# Reading an antibody interface on a sulfur carrier protein

The surface this antibody covers is a largely hydrophobic patch of strands, bordered by loops and the target's C-terminal tail. The target is the molybdopterin synthase sulfur carrier subunit from an unclassified Marinobacterium, and the binder is an Fv. All structures and binding changes here are computed, and none is confirmed by experiment.

Target sequence: MLKIVYFASLKDRIGRSEESIDLPEGISSVDSLIDHLSTMHGEEWSSTINGSTVLVAVNHEMSDRSAPIKEGDEVAFFPPVTGG

Starting Fv: VH: DVQLQESGPSLVKPSQTLSLTCSVTGDSIDDIWISWIRKFPGNRLEYMGFVIDEDYPFYNPSLKSRISITRDTSKNQYYLDLNSVTTEDTATYYCANWDLDYWGQGTLVTVSA VL: DIVLTQSPATLSVTPGNSVSLSCRASQSISNALHWYQQKSHESPRLLIKYASTLESGIPSRFSGSGSGTDFTLSINSVETEDFGMYFCQQSSQLPLTFGGGTKLEIK

Structure prediction before any mutation:
Amino acid sequence: MLKIVYFASLKDRIGRSEESIDLPEGISSVDSLIDHLSTMHGEEWSSTINGSTVLVAVNHEMSDRSAPIKEGDEVAFFPPVTGG
Amino acid sequence: DVQLQESGPSLVKPSQTLSLTCSVTGDSIDDIWISWIRKFPGNRLEYMGFVIDEDYPFYNPSLKSRISITRDTSKNQYYLDLNSVTTEDTATYYCANWDLDYWGQGTLVTVSA
Amino acid sequence: DIVLTQSPATLSVTPGNSVSLSCRASQSISNALHWYQQKSHESPRLLIKYASTLESGIPSRFSGSGSGTDFTLSINSVETEDFGMYFCQQSSQLPLTFGGGTKLEIK
Repeated sequence: MLKIVYFASLKDRIGRSEESIDLPEGISSVDSLIDHLSTMHGEEWSSTINGSTVLVAVNHEMSDRSAPIKEGDEVAFFPPVTGG
Repeated sequence: DVQLQESGPSLVKPSQTLSLTCSVTGDSIDDIWISWIRKFPGNRLEYMGFVIDEDYPFYNPSLKSRISITRDTSKNQYYLDLNSVTTEDTATYYCANWDLDYWGQGTLVTVSA
Repeated sequence: DIVLTQSPATLSVTPGNSVSLSCRASQSISNALHWYQQKSHESPRLLIKYASTLESGIPSRFSGSGSGTDFTLSINSVETEDFGMYFCQQSSQLPLTFGGGTKLEIK
């Protein structure tokens, strides 16, 4: 299971504070996870996460979208600083 | 309405720790994240960092391991500690909300022997 | 770190005239550029967010434009209350960075 957490205004815009998925074969980076979740959740999710400078952390460490991920990881999304 | 107020000593000696408090009124810090920013003599602004929910810190690499940002939800306060200060740390220190549209009044800290 | 270069460093203007302030980023920041005003003994005040969006309560004589690396703050018919420092700030990546400022002063 991969845990996904949404903070602050992202919780409201996404409609949930967290979710868990089994990591599909071929998903090994935050970028590829975002592509997968965009397909799973649709355009509103995609525009929320991709349409601004949304921040990401992997296992509590602030990261960028190229960061590697694996089963058991936690990926957190935060609203952009400034312009929220 | 949310208000932010910085407080702490105005004079700190070199090699000591600078410790500041950002007091938040008008909302709970469970719902508000803040950033610390400082302004040097000569009008240069530097973003220092933040902490989200005690678990997700970001510190400007320029401050290396000298900086720590913490909070106490029971007091509705955020704290800034800057270790091993030098005269180059003389600045006006601000806390600001996440959107950076509300800033505290700022507090001038002078580092001098 | 993304460097923001503001020009000119000082701009002298007679009230009633219009001015433009420049901010240039060392790499593309899309529209993630914000403008602040800071008067003496005051805290920074957000004027423009995301290059061109006027913050609530800011007079319409302020406007912003640009994207990528070149950004402009324009003040139409400068008023005496507009004198002070102006800073640009980027939010494209951490650490957030600020420009060195433009001082707007009375001629």

Numbering runs sequentially along each chain. Binder residues are marked heavy or light, and unmarked residues are the target's. Each design is compared with the reference, the best so far, beginning with the starting Fv.

## 1. Heavy 58 and light 91

Heavy Phe58Tyr alters a CDR-H2 ring resting on Met62, and light Ser91Leu enlarges a CDR-L3 residue that grazes Thr53, Val81 and Thr82. Claim: this design is predicted to bind better than the reference. Agree or disagree?

Disagree; predicted binding is far worse. No reliable pose emerges, so crowding by the added hydroxyl or the leucine is only a guess.

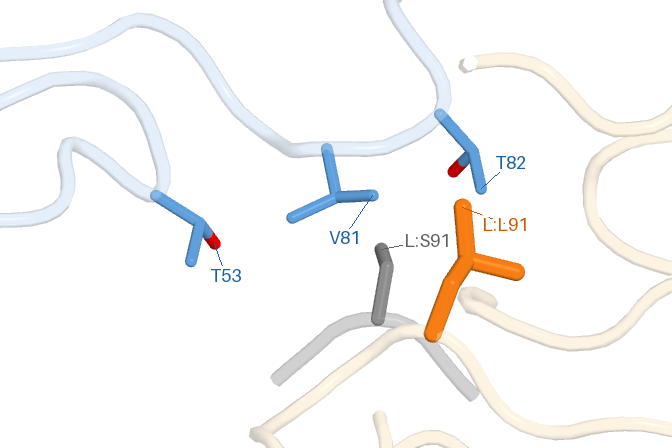
Light Ser91Leu near Thr53, Val81 and Thr82, with the old side chain gray, the new one orange and target residues blue. Each close-up shows one of several predicted models, with close polar atoms joined by dashes; the discussion ignores those that don't recur across predictions.

## 2. Heavy 33 and 98, light 89 and 92

The changes are heavy Trp33Asp and Trp98Val with light Gln89His and Ser92Met. Heavy Trp33 (CDR-H1) covers Phe7, Ala8 and Pro79. Heavy Trp98 (CDR-H3) lies against Leu55, Pro80 and Val81 and hydrogen-bonds to the Pro79 and Pro80 backbone. Light Gln89 has no lasting contact, and light Ser92 brushes Thr53. Is this design worth pursuing for binding?

No, it is predicted to bind worse. Its placement is uncertain, but removing two large rings plausibly uncovers hydrophobic surface.

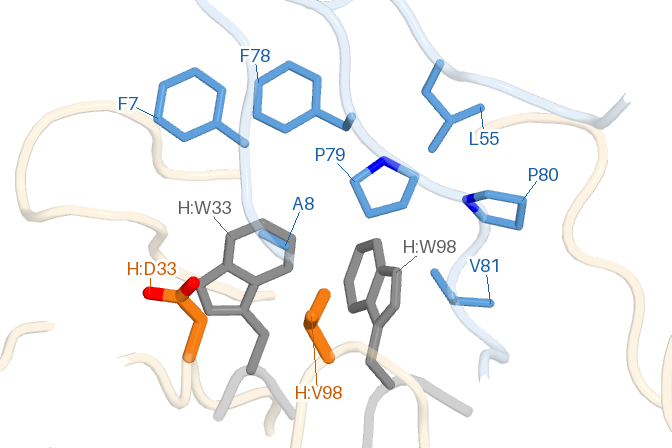
Heavy Trp98Val and Trp33Asp with Phe7, Ala8, Leu55, Pro79 and Val81.

## 3. Heavy 52, 58, 99 and 100

Heavy Ile52Val, Phe58Glu, Asp99Thr and Leu100Asn replace residues touching, respectively, Phe7 and Phe78, Met62, Gly84, and Val81. Would one anticipate weaker predicted binding than the reference's?

Yes, weaker binding is predicted. Heavy Val52 and Glu58 keep the old partners, and heavy Thr99 forms a backbone hydrogen bond with Val81. Heavy Asn100 only skims Thr82, and light Leu94 leaves Leu55. Polar groups may suit this greasy surface poorly, though no change is isolated.

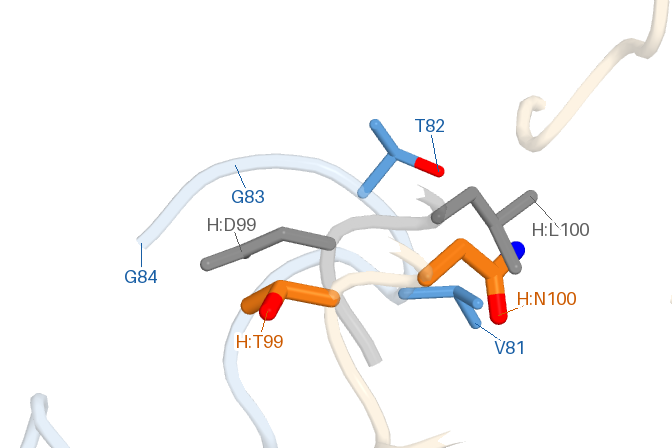
Heavy Asp99Thr and Leu100Asn beside Val81, Thr82, Gly83 and Gly84.

## 4. Heavy 33, 56 and 100, light 94

Heavy Trp33Leu, Tyr56Phe and Leu100Asn accompany light Leu94Glu. Heavy Tyr56 spans Phe7, Ala57, His60, Ala76 and Phe78, hydrogen-bonding to His60 and Glu74. Heavy Trp33 covers Phe7, Ala8 and Pro79, heavy Leu100 meets Val81, and light Leu94 meets Leu55. Claim: modelled binding improves. Agree or disagree?

Disagree; it is far worse in the model, with no dependable pose. Losing a hydrogen-bonding hydroxyl and several hydrophobic contacts together could be responsible.

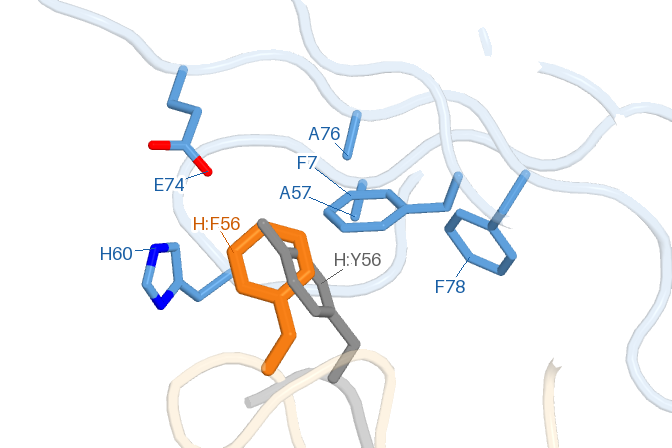
Heavy Tyr56Phe among Phe7, Ala57, His60, Glu74, Ala76 and Phe78.

## 5. Heavy 98

Heavy Trp98Glu alone replaces the ring lying against Leu55, Pro80 and Val81. Is it worth pursuing for binding?

No, computed binding is worse. The glutamate makes a backbone hydrogen bond with Thr82, but the ring's packing disappears and heavy Trp33 loses Phe7. A carboxylate is probably a poor cover for these nonpolar residues.

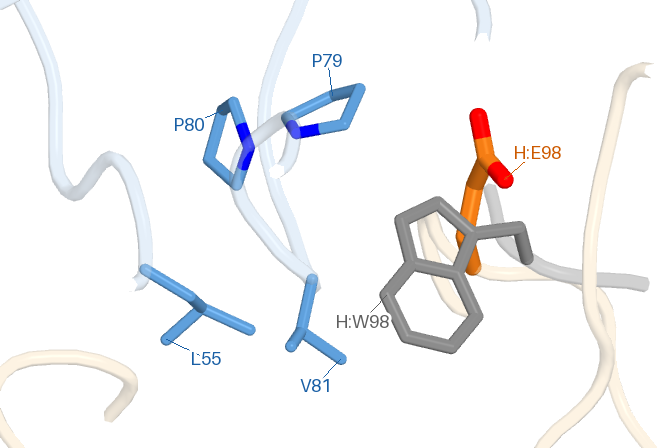
Heavy Trp98Glu facing Leu55, Pro79, Pro80 and Val81.

## 6. Heavy 98 and light 96

Heavy Trp98Glu now comes with light Leu96Val in CDR-L3. Both original residues touch Val81. Would this design be expected to bind less well?

Yes, weaker binding is predicted. Light Val96 still reaches Val81, but heavy Glu98 merely brushes Ala8, Ser9 and the stretch from Pro79 to Thr82, and heavy Trp33 again loses Phe7. The glutamate, unfavorable alone, is the likely cause.

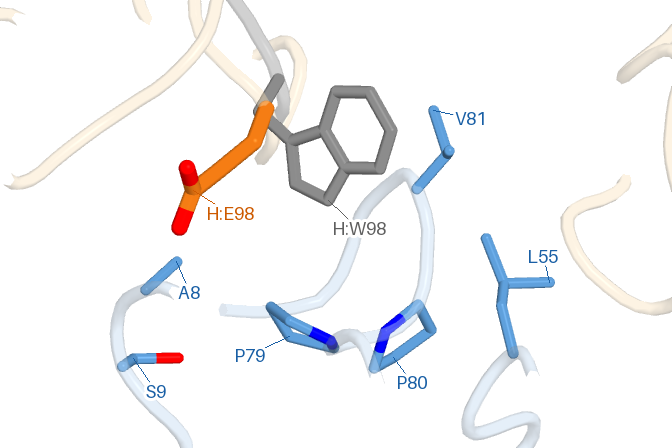
Heavy Trp98Glu near Ala8, Ser9, Leu55, Pro79, Pro80 and Val81.

## 7. Heavy 53 and 98

Heavy Asp53Phe replaces a CDR-H2 neighbor of Phe7, and heavy Trp98Phe shrinks the ring on Leu55, Pro80 and Val81. Claim: the pair improves predicted binding. Agree or disagree?

Disagree; the prediction is worse. Heavy Phe53 reaches Phe7 and Phe78, and heavy Phe98 keeps Leu55 and Val81 but cannot make the indole's hydrogen bonds. The binder shifts, and heavy Trp33 trades Phe7, Ala8 and Pro79 for Val81, which may outweigh the gains.

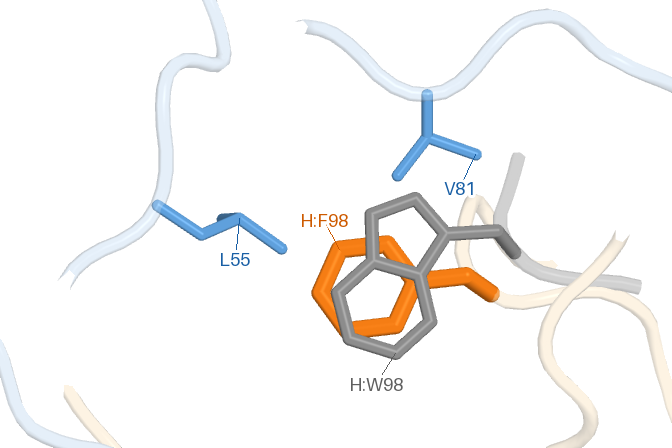
Heavy Trp98Phe with Leu55 and Val81, the old binder overlaid on the new pose.

## 8. Heavy 55

Heavy Asp55Lys reverses the charge of a CDR-H2 residue touching His60. Is it worth pursuing for binding?

Yes, it is predicted to bind better and becomes the reference. The lysine also touches His60, so contacts do not explain the gain. A positive charge may better suit a region containing Glu61 and Glu74, although no salt bridge appears.

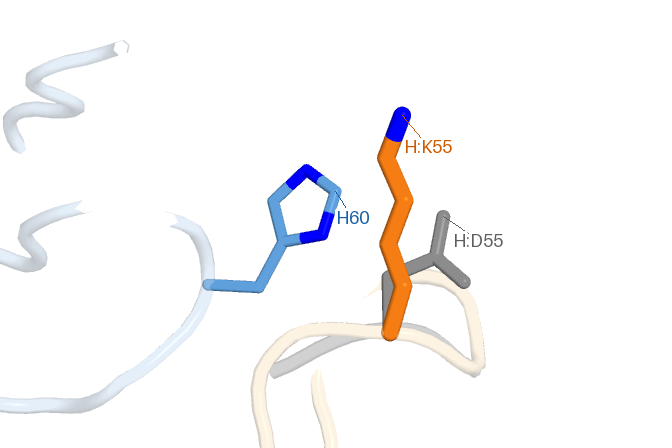
Heavy Asp55Lys next to His60.

## 9. Light 50 and 92

Light Tyr50Arg replaces a CDR-L2 ring that rests on Thr82 and Gly83 and hydrogen-bonds to the Thr82 backbone. Light Ser92Tyr enlarges a residue just grazing Thr53. Would one anticipate weaker predicted binding?

No; better binding is predicted, and both changes join the reference. Light Arg50 lies against Gly83 and bonds to its backbone, light Tyr92 settles on Thr53, and light Ser91 gains a bond to the Val81 backbone. Fuller coverage of Thr53 and the tail may help, but the credit cannot be divided.

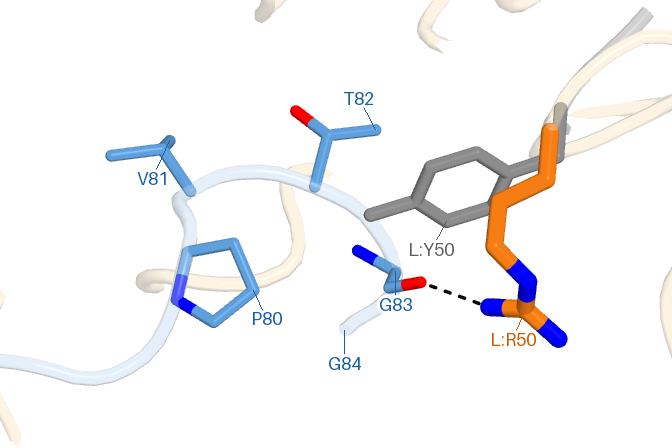
Light Tyr50Arg along the tail from Pro80 to Gly84.

## 10. Heavy 34, 52 and 56, light 96

Heavy Ile34Leu, Ile52Val and Tyr56His come with light Leu96Val. Heavy Ile34 has no stable contact, heavy Ile52 touches Phe7 and Phe78, and light Leu96 touches Val81. Heavy Tyr56 covers Phe7, Ala57, His60, Ala76 and Phe78 and bonds to Glu74. Claim: this design is predicted to bind better. Agree or disagree?

Agree, predicted binding improves, and all four changes carry forward. Heavy Val52 and His56 touch only Phe7, while heavy Leu34 and light Val96 make no steady contact.

The binder shifts, and heavy Phe58 leaves Met62 for the patch heavy Tyr56 had covered. Heavy Tyr47 meets Met62, heavy Phe50 reaches Phe78, and the heavy Pro57 backbone bonds to His60, although heavy Trp98 loses its hydrogen bonds. Smaller side chains may together allow a snugger seating.

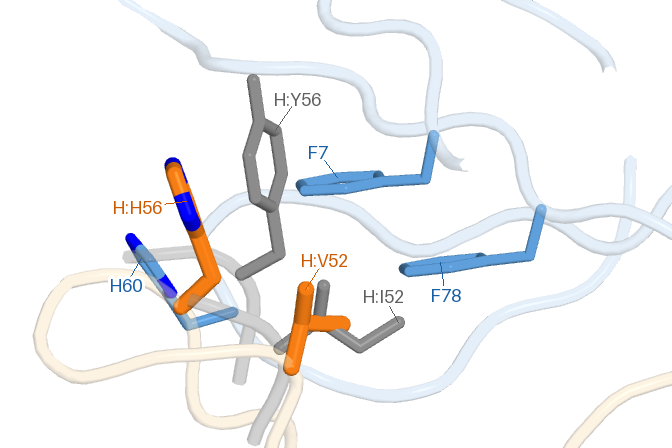
Heavy Tyr56His and Ile52Val with Phe7, His60 and Phe78, the old binder overlaid on the new pose.

## 11. Light 94

Light Leu94Tyr replaces a CDR-L3 residue now nestled among Leu55, Met62 and Phe78. Is it worth pursuing for binding?

No, modelled binding is far worse. The tyrosine keeps those partners and adds Val81, while heavy Asp99 loses a bond to the Thr82 backbone. Contacts alone do not explain so large a drop; the site may fit leucine's shape closely.

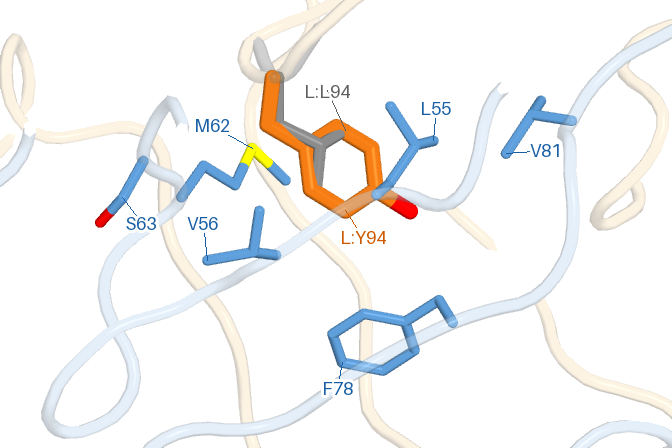
Light Leu94Tyr among Leu55, Met62, Phe78 and Val81.

## 12. Light 92 and 94

Light Tyr92Pro replaces the ring on Thr53, and light Leu94Lys replaces the leucine among Leu55, Met62 and Phe78. Would one anticipate weaker modelled binding?

Yes, far weaker binding is predicted. Light Pro92 still touches Thr53, but light Lys94 abandons the hydrophobic cluster for a salt bridge with Asp64. That exchange probably costs more than it returns, though the proline may also stiffen the loop unfavorably.

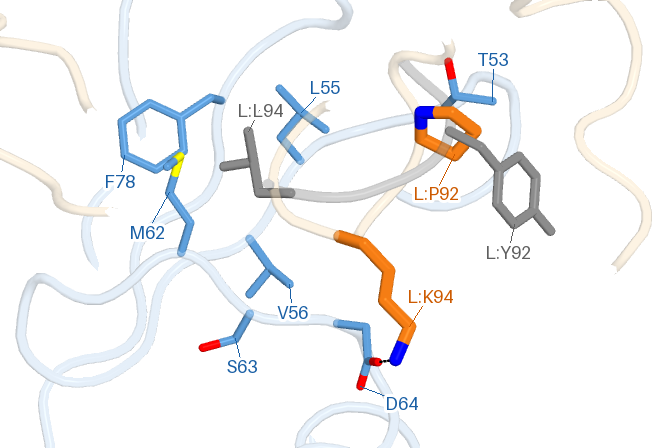
Light Leu94Lys and Tyr92Pro with Thr53, Leu55, Met62, Asp64 and Phe78.

## 13. Heavy 50 and light 94

Heavy Phe50Tyr, in CDR-H2, accompanies light Leu94Ile. Both old residues touch Met62 and Phe78, and the leucine also touches Leu55. Claim: predicted binding improves. Agree or disagree?

Disagree; it is predicted to be far worse, and no trustworthy pose is found. A buried hydroxyl or isoleucine's different branching could each disturb a tight fit.

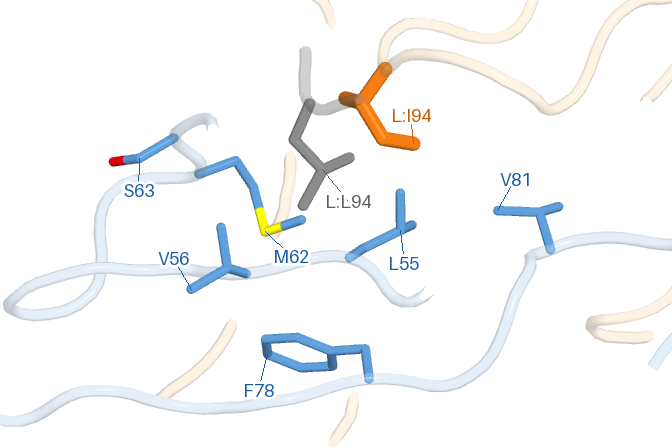
Light Leu94Ile beside Leu55, Met62, Phe78 and Val81.

## 14. Light 50

Light Arg50Tyr restores the starting residue where the arginine now only brushes Thr82 and Gly83. Is it worth pursuing?

Not for binding, which is computed to be about unchanged, so the reference stays. The tyrosine rests on Thr82 and bonds to the Val81 backbone. In this pose, the tail apparently accepts either hydrogen-bond donor.

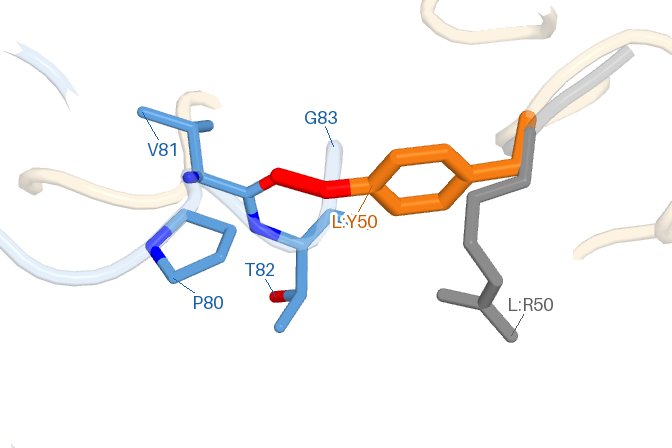
Light Arg50Tyr near Pro80, Val81, Thr82 and Gly83.

## 15. Heavy 100

Heavy Leu100Phe enlarges a CDR-H3 residue touching Val81. Would one anticipate weaker computed binding?

No, comparable binding is predicted, and the leucine stays. The phenylalanine also touches Val81, while heavy Trp98 and light Arg50 gain bonds to the Pro80 and Gly83 backbone, respectively. Either hydrophobic side chain seems sufficient.

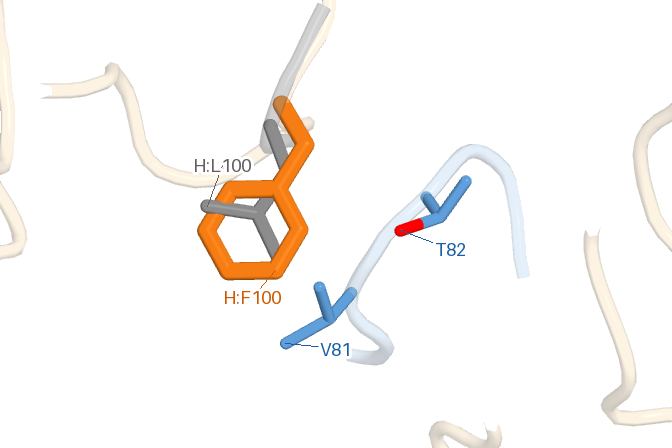
Heavy Leu100Phe with Val81 and Thr82.

## 16. Heavy 98 and light 93

Heavy Trp98Phe shrinks the ring now on Leu55, Phe78 and Val81, and light Gln93Asn shortens a CDR-L3 residue touching Asp64. Claim: modelled binding improves. Agree or disagree?

Disagree; it is about equal in the model, and neither change is kept. Heavy Phe98 retains only Val81, light Asn93 keeps Asp64, and heavy Trp33 loses Pro79. A smaller ring may suffice because the tryptophan's hydrogen bonds are already absent from this reference.

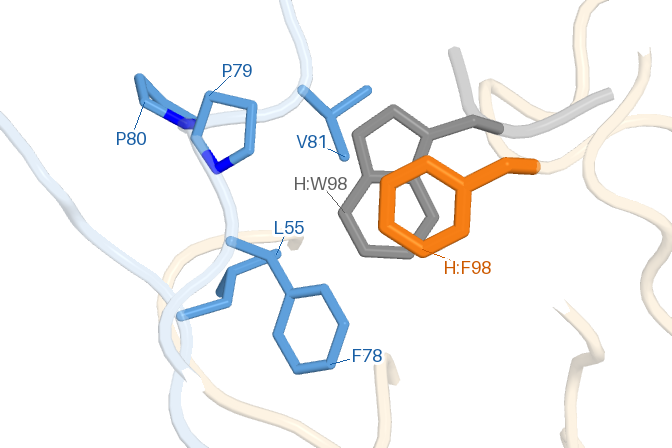
Heavy Trp98Phe near Leu55, Phe78, Pro79, Pro80 and Val81.

## 17. Heavy 99

Heavy Asp99Tyr replaces a CDR-H3 residue that touches Thr82 and bonds to its backbone. Is it worth pursuing?

Not for binding; the prediction is about the same, and the aspartate stays. The tyrosine touches Gly84 and bonds to Thr82 through its own backbone. Nearby hydrogen bonds form, but light Ser91 loses Val81. The glycine-ended tail probably adapts to either residue.

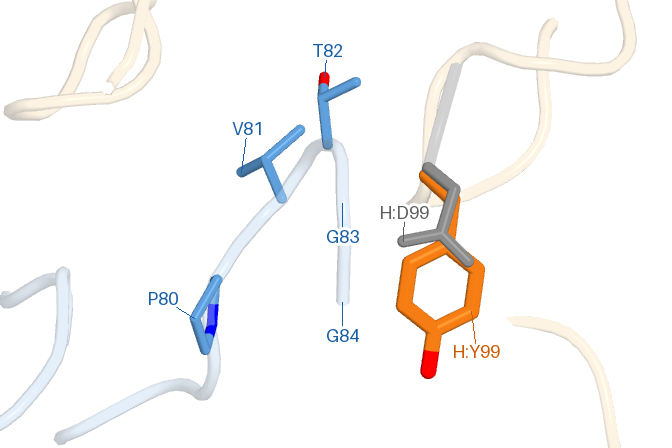
Heavy Asp99Tyr along the tail from Pro80 to Gly84.

## What the target asks of a binder

Design 10 is the best overall, with a confidently modelled interface and far better predicted binding than the start. It carries heavy Ile34Leu, Ile52Val, Asp55Lys and Tyr56His, and light Tyr50Arg, Ser92Tyr and Leu96Val.

Final Fv: VH: DVQLQESGPSLVKPSQTLSLTCSVTGDSIDDIWLSWIRKFPGNRLEYMGFVVDEKHPFYNPSLKSRISITRDTSKNQYYLDLNSVTTEDTATYYCANWDLDYWGQGTLVTVSA VL: DIVLTQSPATLSVTPGNSVSLSCRASQSISNALHWYQQKSHESPRLLIKRASTLESGIPSRFSGSGSGTDFTLSINSVETEDFGMYFCQQSYQLPVTFGGGTKLEIK

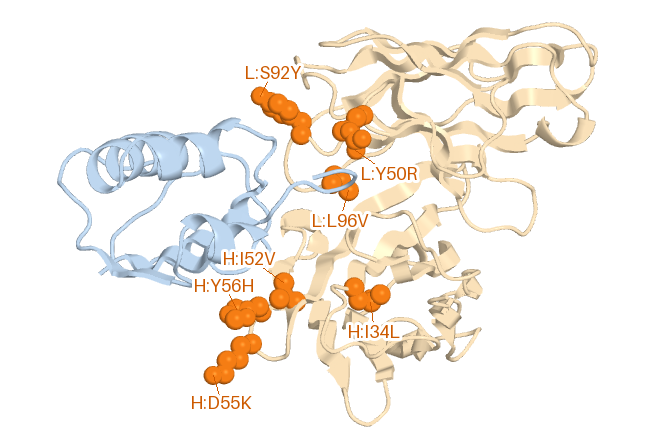
The final complex, with the target pale blue, the binder pale orange and side chains that differ from the start as orange spheres.

The predictions favor hydrophobic cover over Phe7, Leu55, Met62, Phe78 and Val81. Heavy Trp33, Phe50 and Phe58 supply rings, heavy 98 suits an aromatic residue, and heavy 100 accepts leucine or phenylalanine. Light 94 appears to need leucine: every design replacing it fares far worse, though only tyrosine is tested alone.

Around this core, the predictions favor lysine over aspartate at heavy 55. As parts of combined changes, they also favor tyrosine at light 92 and smaller residues at heavy 52, heavy 56 and light 96, in a pose where the CDR-H2 backbone bonds to His60 and Met62. Light 50 and heavy 99, facing the tail, tolerate the alternatives tried.

The predictions argue against putting charge into the hydrophobic core, crowding light 94, or assuming that an extra contact means tighter predicted binding.